User: What surface does this nanobody cover on its target, an HD domain-containing protein from Clostridiaceae?

Target: MNKESKLMLSALNFEEGHNRRSNHILKVYALAKTIADCEGLSEKEKLVLHASAILHDIGIKICKEKYGDASQELQRKEAPLLAREFLKNAGYEEKAIHRILYLIKMHHSYEKIDRMDFQILVEADLMINVFEEGYYEIGLDRMKEIIKTRTGKDLLHNFLKTKLIS

Starting nanobody: QVQLQESGGGLVQAGGSLRLSCAASAAIFRFYTMGWYRQAPGKERAAAAAADPEGDTYAADSVKGRFTISRDNAKNTVYLQMNSLKPEDTAVYYCAALSDWLGKTLYWGQGTQVTVSS

In silico complex, binder last:
């Protein structure tokens, strides 16, 4: 079984059939993978991006259990610790782990986007969040500023025609 | 206009019980984790209990075993059953709706006072 499949199964097993969190993992993963392929990312970049997409919200469960809350600050504290364990057990190399943990920790800090792996993670996550929770925090103008890939812009345009009008 | 409506606060003697209610719009209730936060005099607002849309519940250590959160999906209402109340539970209690994905509280209620006398 390849590393990415081991990682996905580990994340889904950790969520113990929690419907919303399990579905969110799968949706963000699928969209991130799709955008990365259309944008021509290298296999090295895809390896980092796919793992980051699988694990980016892995801290929500433990934060709720420990604190009764899953704020961004709490997730930044807890998620990297847990994600490192999953990545090691799945056989990821330390250099990749370092980059993946950075993306997980910082995925809500859009001003920190530095490379295409981080950019695509944010695009996929933001669009899936809008599908699932609507348009409350970010706003359409802010989404247009954040989404930069051709594929992401095309997807956002499609959202405007069908999904983002309230 | 009002996204979250709280009720049920009041004055109670130590050892007593209260039940808080929070009604939400169907859209908020369906998508977000519903939670209760409290702010005691001179303290920061802190989480007390939460219930996600799947029905899983969580409680802060300080209230475990005494406070129980529940959801009534038919009425779009969450309840906080508070038993064995202590003077240190005196606080303004806020209903809140949280986006798990953004890691942020998006909506707050106006707050309801709970006062526990000795």
């Amino acid at each position: 079984m390849n590393k990415e499949s081991k990682l996905m199964l580990s994340a889904l097993n950790f969520e113990e059939g929690h419907n919303r969190r399990s579905n969110h993992i799968l949706k963000v993963y699928a969209l991130a993978k799709t955008i990365a392929d259309c944008e021509g990312l290298s296999e090295k970049e895809k390896l980092v991006l796919h793992a980051s997409a699988i694990l980016h919200d892995i801290g929500i469960k433990i934060c709720k259990e420990k604190y009764g809350d899953a704020s961004q600050e709490l997730q930044r504290k807890e998620a990297p610790l847990l994600a490192r364990e999953f990545l090691k057990n799945a056989g990821y190399e330390e250099k990749a782990i370092h980059r993946i943990l950075y993306l997980i920790k910082m995925h809500h800090s859009y001003e920190k986007i530095d490379r295409m792996d981080f950019q695509i993670l944010v695009e996929a996550d933001l669009m899936i969040n809008v599908f699932e929770e609507g348009y409350y925090e970010i706003g359409l103008d802010r989404m247009k500023e954040i989404i930069k890939t051709r594929t992401g812009k095309d997807l956002l345009h499609n959202f405007l025609k069908t999904k983002l009008i309230s | 206009q009002v996204q979250l409506q709280e009720s049920g606060g009041g004055l109670v003697q130590a050892g007593g019980s209260l039940r808080l209610s929070c009604a939400a719009s169907a859209a908020i209730f369906r998508f977000y984790t519903m939670g209760w936060y409290r702010q005691a005099p001179g303290k920061e607002r802190a989480a007390a209990a939460a219930a996600d849309p799947e029905g899983d519940t969580y409680a802060a250590d300080s209230v475990k075993g005494r406070f129980t959160i529940s959801r009534d999906n038919a009425k779009n209402t969450v309840y906080l059953q508070m038993n064995s109340l202590k003077p240190e539970d005196t606080a303004v209690y806020y209903c809140a709706a949280l986006s798990d994905w953004l890691g942020k509280t998006l909506y707050w209620g106006q707050g309801t006072q709970v006062t526990v006398s000795s």

Model: It covers a highly charged patch of helices and loops, including the target's basic Arg20, Arg21 and Lys64 and acidic Glu132 and Glu133. The binder's CDR3 lays Trp101 among them, CDR1 and CDR2 bind alongside, and the framework reaches target Asp69. Numbering is sequential along each chain, with no antibody scheme. All structures and binding effects here are computed rather than measured.

User: With the starting design as the reference, what's the binding verdict on p.Lys104Trp?

Model: Unfavorable: weaker predicted binding. Lys104 in CDR3 rests against target Gln72, whereas tryptophan only grazes Gln72 and Glu137. The larger ring apparently finds nowhere to settle, and the edit is dropped.

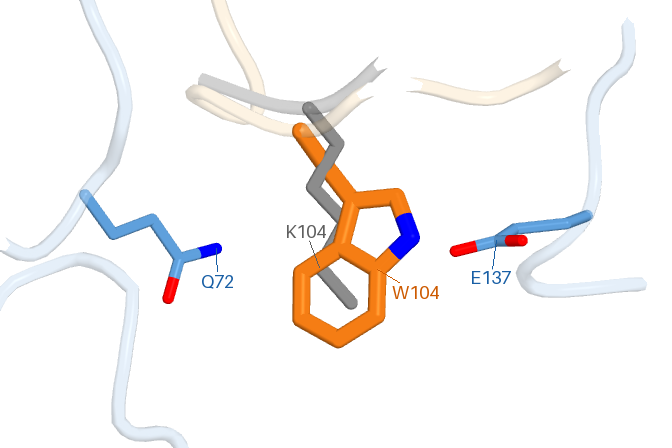
The p.Lys104Trp edit beside target Gln72 and Glu137, with the old side chain gray, the new one orange and target residues blue. Each close-up shows one of several predicted models, with close polar atoms joined by dashes; a bond that most other predictions lack is treated as absent in the text.

User: What's p.Phe31Leu/p.Leu102Tyr likely to do to binding?

Model: It is predicted to enhance it, making this variant the reference. In CDR1, residue 31 keeps its backbone hydrogen bond to target Arg20 and shifts its packing from Glu132 to Glu133. In CDR3, Tyr102 keeps the backbone bond to target Gln72 and adds contact with Leu126, Asn129, Glu137 and Ile138. The edits arrive together, so neither can take the credit alone.

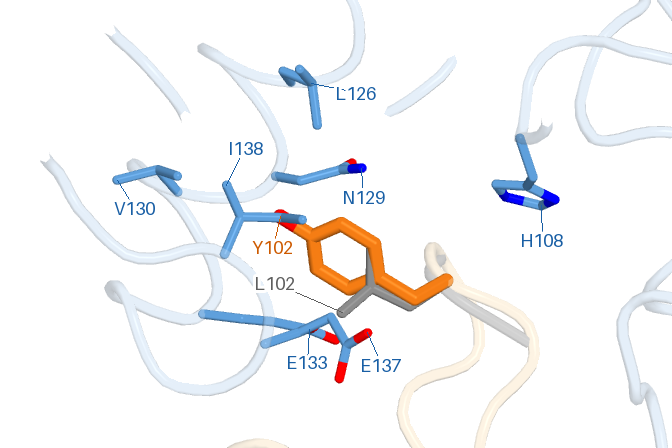
The p.Leu102Tyr edit among target Leu126, Asn129, Glu137 and Ile138.

User: Is p.Asp52Glu tolerated without loss of affinity?

Model: Yes, and predicted affinity even improves. In the reference, CDR2's Asp52 hydrogen-bonds to target His18. Glutamate keeps that bond and forms salt bridges with target Arg21 and Lys64, probably because its extra methylene brings the charge within reach of both. The edit is carried forward.

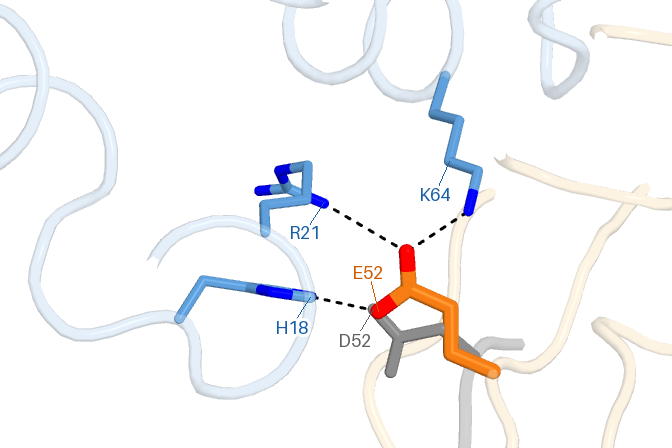
The p.Asp52Glu edit with target His18, Arg21 and Lys64.

User: How is the thermodynamic favorability of binding affected by p.Ser99Lys?

Model: It goes down sharply in the prediction, so serine stays. Ser99 in CDR3 hydrogen-bonds to target Glu133, while lysine merely lies against it. Binder Lys104 also loses its salt bridge to target Glu137. Despite its complementary charge, the long side chain seems to fit poorly.

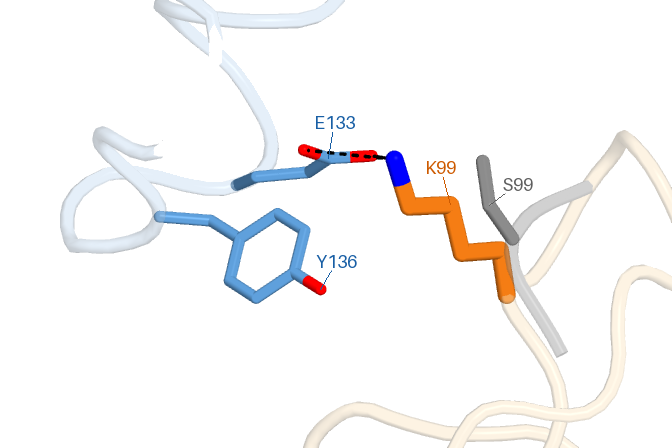
The p.Ser99Lys edit near target Glu133 and Tyr136.

User: Can I order p.Ser99Gly without worrying about losing binding?

Model: Binding is expected to hold steady. Glycine gives up the hydrogen bond to target Glu133, which suggests that the bond is dispensable and that lysine's trouble comes from its bulk or charge. With no clear gain, the reference keeps Ser99.

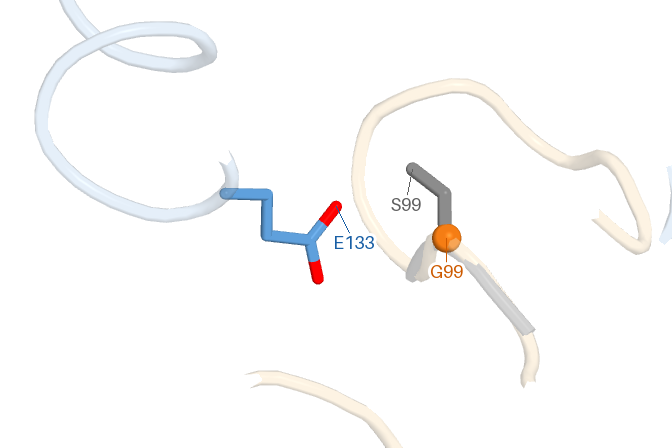
The p.Ser99Gly edit next to target Glu133.

User: What's the verdict on p.Asp100Glu?

Model: Favorable: stronger predicted binding, and a new reference. Asp100 in CDR3 forms salt bridges with target Arg20 and Lys64. Glutamate pairs with Arg21 and Lys64, adds packing against target Ile60 and retains the backbone bond to Glu133. The charge is unchanged, so the benefit plausibly comes from reach and the added packing.

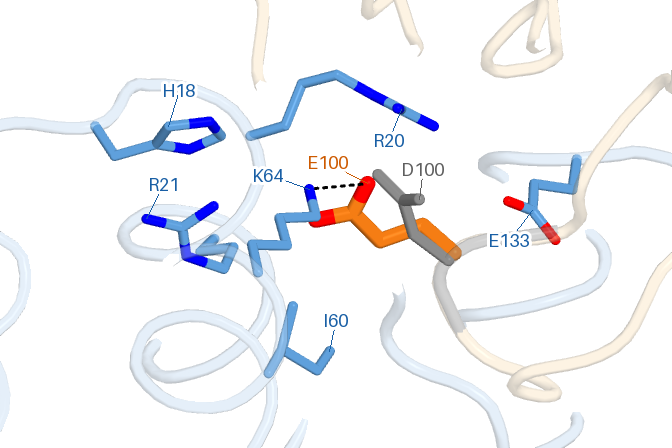
The p.Asp100Glu edit among target Arg20, Arg21, Ile60 and Lys64.

User: What's p.Trp101Gly likely to do?

Model: It is predicted to diminish binding greatly, and is dropped. The binder's tryptophan touches target Arg20, Arg21, His24, Ile60, Asn129, Glu132 and Glu133, and hydrogen-bonds to Glu132. Glycine offers only backbone bonds, presumably leaving that space unfilled. Binder Pro53 and Glu54 also lose their packing against target Arg20.

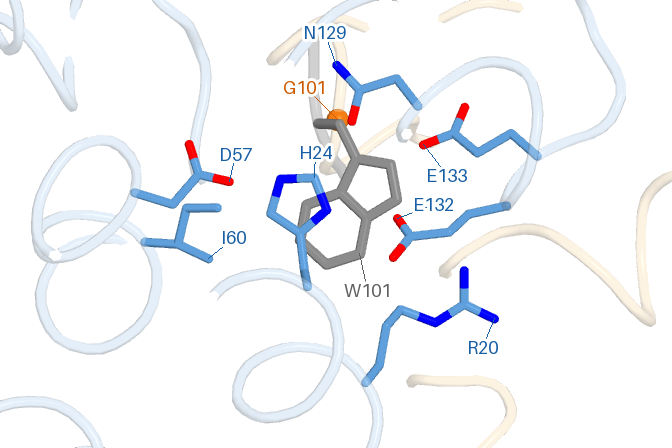
The p.Trp101Gly edit surrounded by target Arg20, His24, Ile60, Asn129 and Glu132.

User: Is p.Trp101Arg tolerated without loss of affinity?

Model: No, much of the predicted affinity is lost. Arginine forms salt bridges with target Asp57 and Glu132 and hydrogen-bonds to His24, but lacks the ring's packing against Arg20, Arg21 and Ile60. Together with the glycine result, this suggests that the site needs a broad ring more than a matching charge. Trp101 stays.

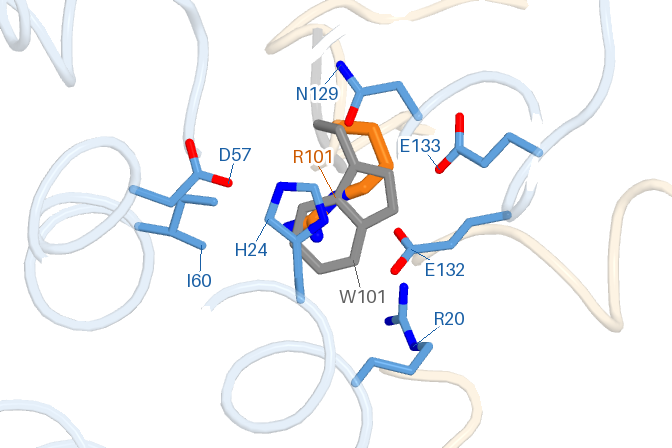
The p.Trp101Arg edit with target His24, Asp57, Ile60 and Glu132.

User: How does p.Glu100Asp/p.Tyr102Leu affect the favorability of binding?

Model: Computed favorability goes down, so the reference stands. Both edits restore starting residues. Binder Asp100 switches from target Arg21 to Arg20 and loses the Ile60 packing and the backbone bond to Glu133, while binder Leu102 retains only its backbone bond to target Gln72. This agrees with the earlier gain from Glu100, though the variant cannot apportion the loss.

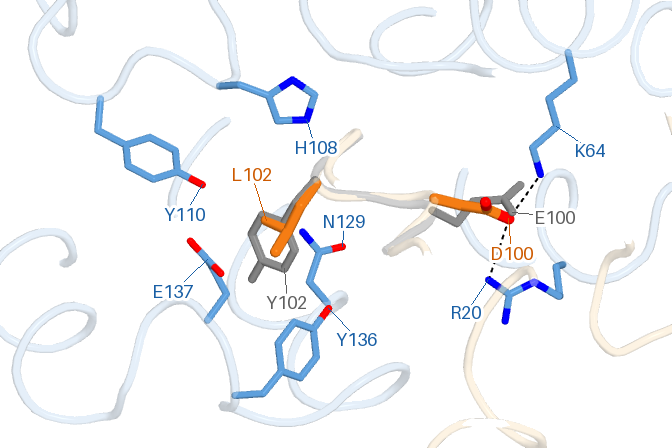
The p.Glu100Asp/p.Tyr102Leu edits near target Arg20, Lys64, Asn129 and Glu137.

User: Can I order p.Leu31Ile without losing binding?

Model: Yes, going by the prediction, binding should hold steady. Isoleucine preserves the backbone bond to target Arg20 and the packing against Glu133, losing leucine's contact with target Tyr136. That contact seems to matter little, and Leu31 remains in the reference.

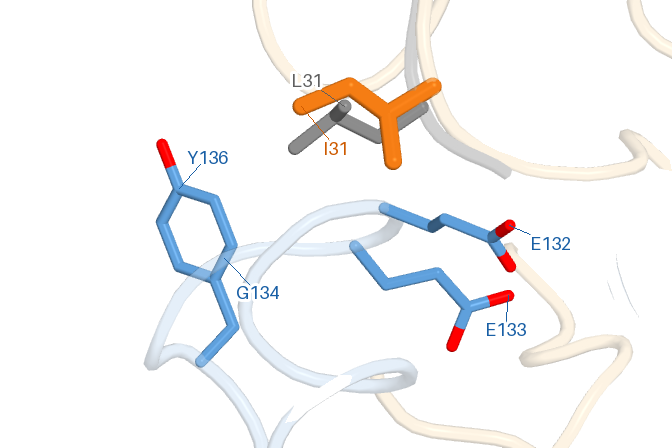
The p.Leu31Ile edit beside target Glu132, Glu133 and Tyr136.

User: What's the binding verdict on p.Tyr102Gly?

Model: Indifferent: no real change is predicted. The ring's contacts with target Leu126, Asn129, Glu137 and Ile138 disappear, while the backbone bond to Gln72 survives. The contacts don't explain why losing so much packing costs so little, but the result cautions against crediting tyrosine for the earlier paired gain. The reference keeps Tyr102.

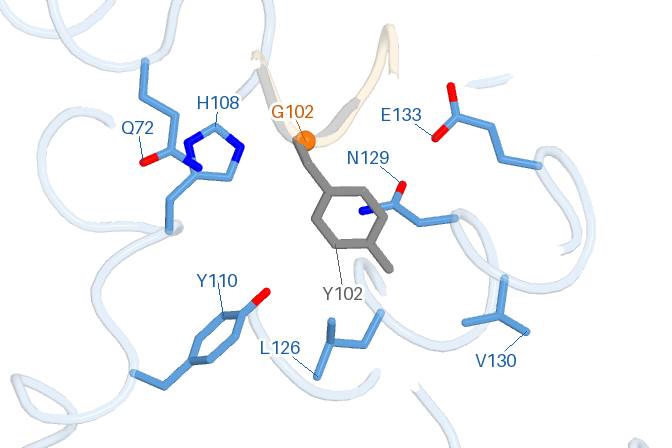
The p.Tyr102Gly edit with target Gln72, Leu126 and Asn129.

User: What's p.Ala27Ile likely to do to binding?

Model: Likely nothing, according to the prediction. Ala27 in CDR1 just brushes target Tyr136, and isoleucine makes fuller contact with it. Added hydrophobic contact here apparently brings little, and the edit is not kept.

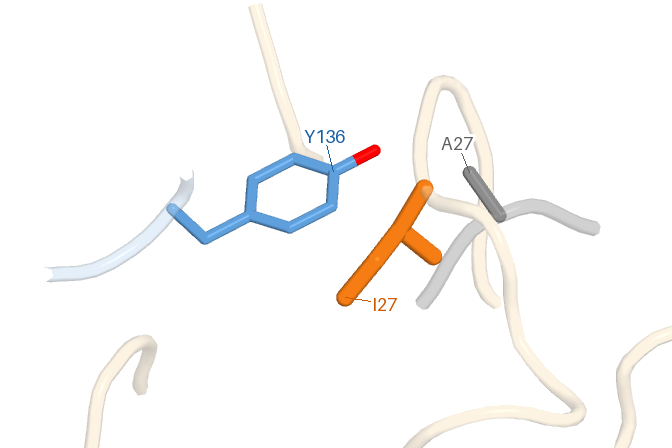
The p.Ala27Ile edit next to target Tyr136.

User: Is p.Tyr102Asn/p.Leu106Asn tolerated?

Model: No, predicted affinity falls steeply, and both edits are dropped. Binder Asn102 trades the ring's packing for a hydrogen bond to target Glu137. Further along CDR3, Leu106 leans on that same glutamate, whereas Asn106 scarcely reaches it. Since position 102 tolerates glycine, suspicion falls on 106, but asparagine at 102 could carry its own penalty.

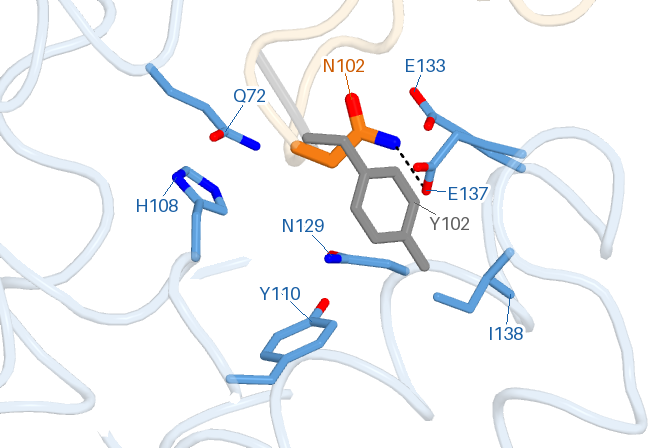
The p.Tyr102Asn edit near target Gln72, Asn129, Glu137 and Ile138.

User: How is the favorability of binding affected by p.Tyr58Trp?

Model: It goes far down in the model, so tyrosine stays. Tyr58 in CDR2 sits against target Lys64 and Gly68. Tryptophan holds only the Gly68 contact, and the binder's framework Ala47 loses its packing with target Asp69. The larger ring may disturb how this side of the nanobody seats.

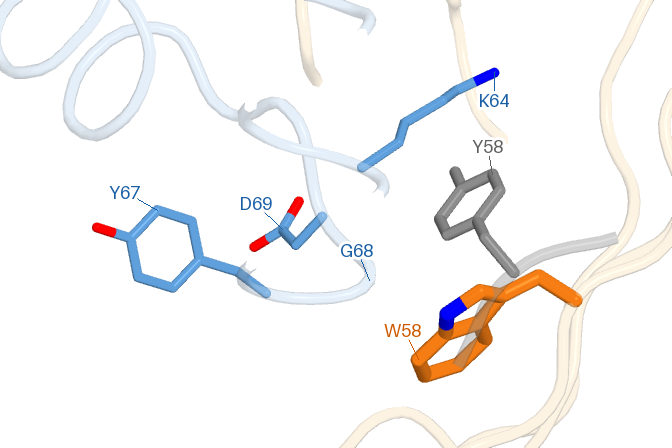
The p.Tyr58Trp edit beside target Lys64, Tyr67, Gly68 and Asp69.

User: Can I order p.Leu106Arg without worrying about binding?

Model: No, binding is expected to drop severely, so Leu106 stays. Arginine lies against target Tyr136 in place of Glu137, and binder Tyr32 loses both its hydrogen bond and its packing with target Glu133. No salt bridge to Glu137 appears. Leucine may help hold CDR3 and CDR1 in place, a job that polar side chains would do poorly.

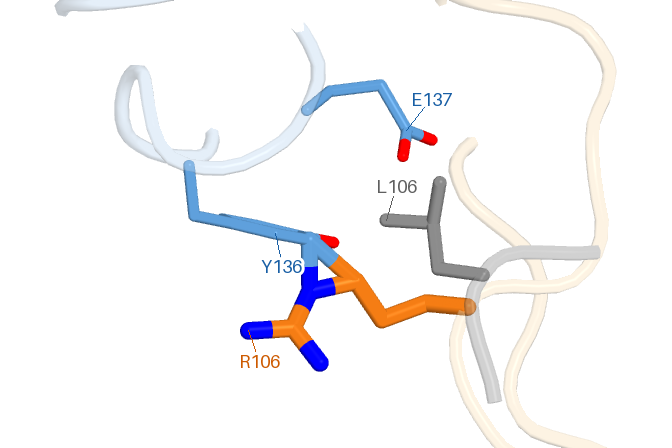
The p.Leu106Arg edit with target Tyr136 and Glu137.

User: What's the verdict on p.Tyr102Gly/p.Tyr107Leu?

Model: Indifferent: predicted binding is about the same, and the reference is unchanged. Binder Gly102 again sheds the ring's packing and keeps the backbone bond to target Gln72. Tyr107 in CDR3 only skims target Tyr136, and leucine makes no lasting contact, so there is probably little to lose there.

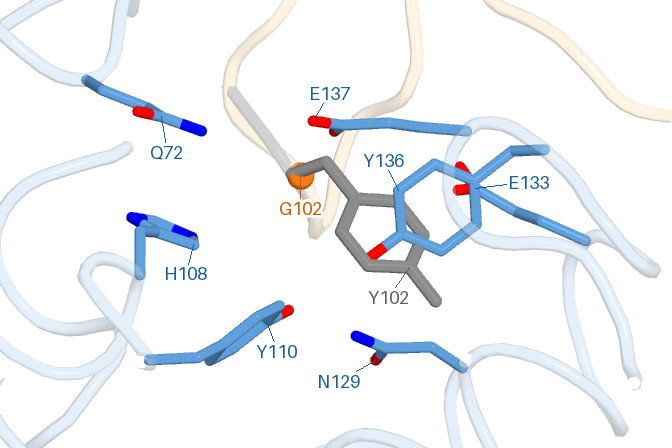
The p.Tyr102Gly edit near target Gln72, Asn129, Tyr136 and Glu137.

User: Which design comes out best overall?

Model: The one carrying p.Phe31Leu/p.Asp52Glu/p.Asp100Glu/p.Leu102Tyr. Its predicted binding is far better than the starting design's, and its interface is modelled with confidence.

Final nanobody: QVQLQESGGGLVQAGGSLRLSCAASAAIFRLYTMGWYRQAPGKERAAAAAAEPEGDTYAADSVKGRFTISRDNAKNTVYLQMNSLKPEDTAVYYCAALSEWYGKTLYWGQGTQVTVSS

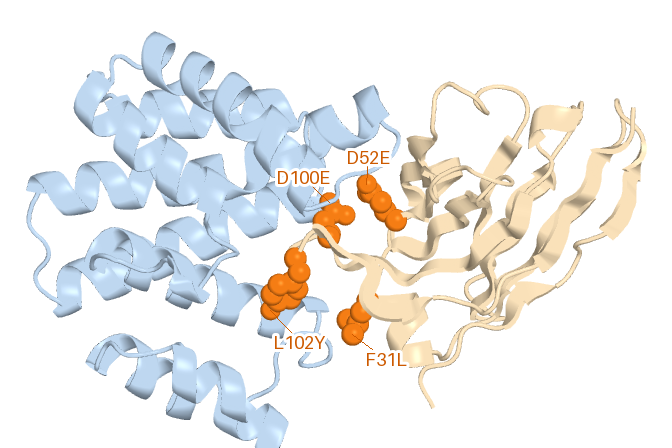
The whole final complex, with the target pale blue, the binder pale orange and side chains that differ from the start as orange spheres.

User: So what does this target want from a binder?

Model: The predictions favor tryptophan at binder position 101, packed among target Arg20, His24, Ile60 and Asn129. They favor glutamate over aspartate at binder positions 52 and 100, where the longer acids both reach target Arg21 and Lys64. Flanking these, they prefer the binder's Tyr58 against target Lys64 and Gly68, and its Leu106 against target Glu137.

Other binder positions look more forgiving. Leu31 and Tyr102 help as a pair, yet isoleucine serves at 31 and glycine at 102, where the backbone bond to target Gln72 persists in every variant. Isoleucine at 27 and glycine at 99 change little, as does leucine at 107 alongside Gly102.

The predictions argue against replacing the binder's Trp101 with glycine or arginine, placing tryptophan at 58 or 104, or putting asparagine at both 102 and 106. They also disfavor lysine at 99 and arginine at 106: an acidic target residue nearby is not enough reason to add a positive charge.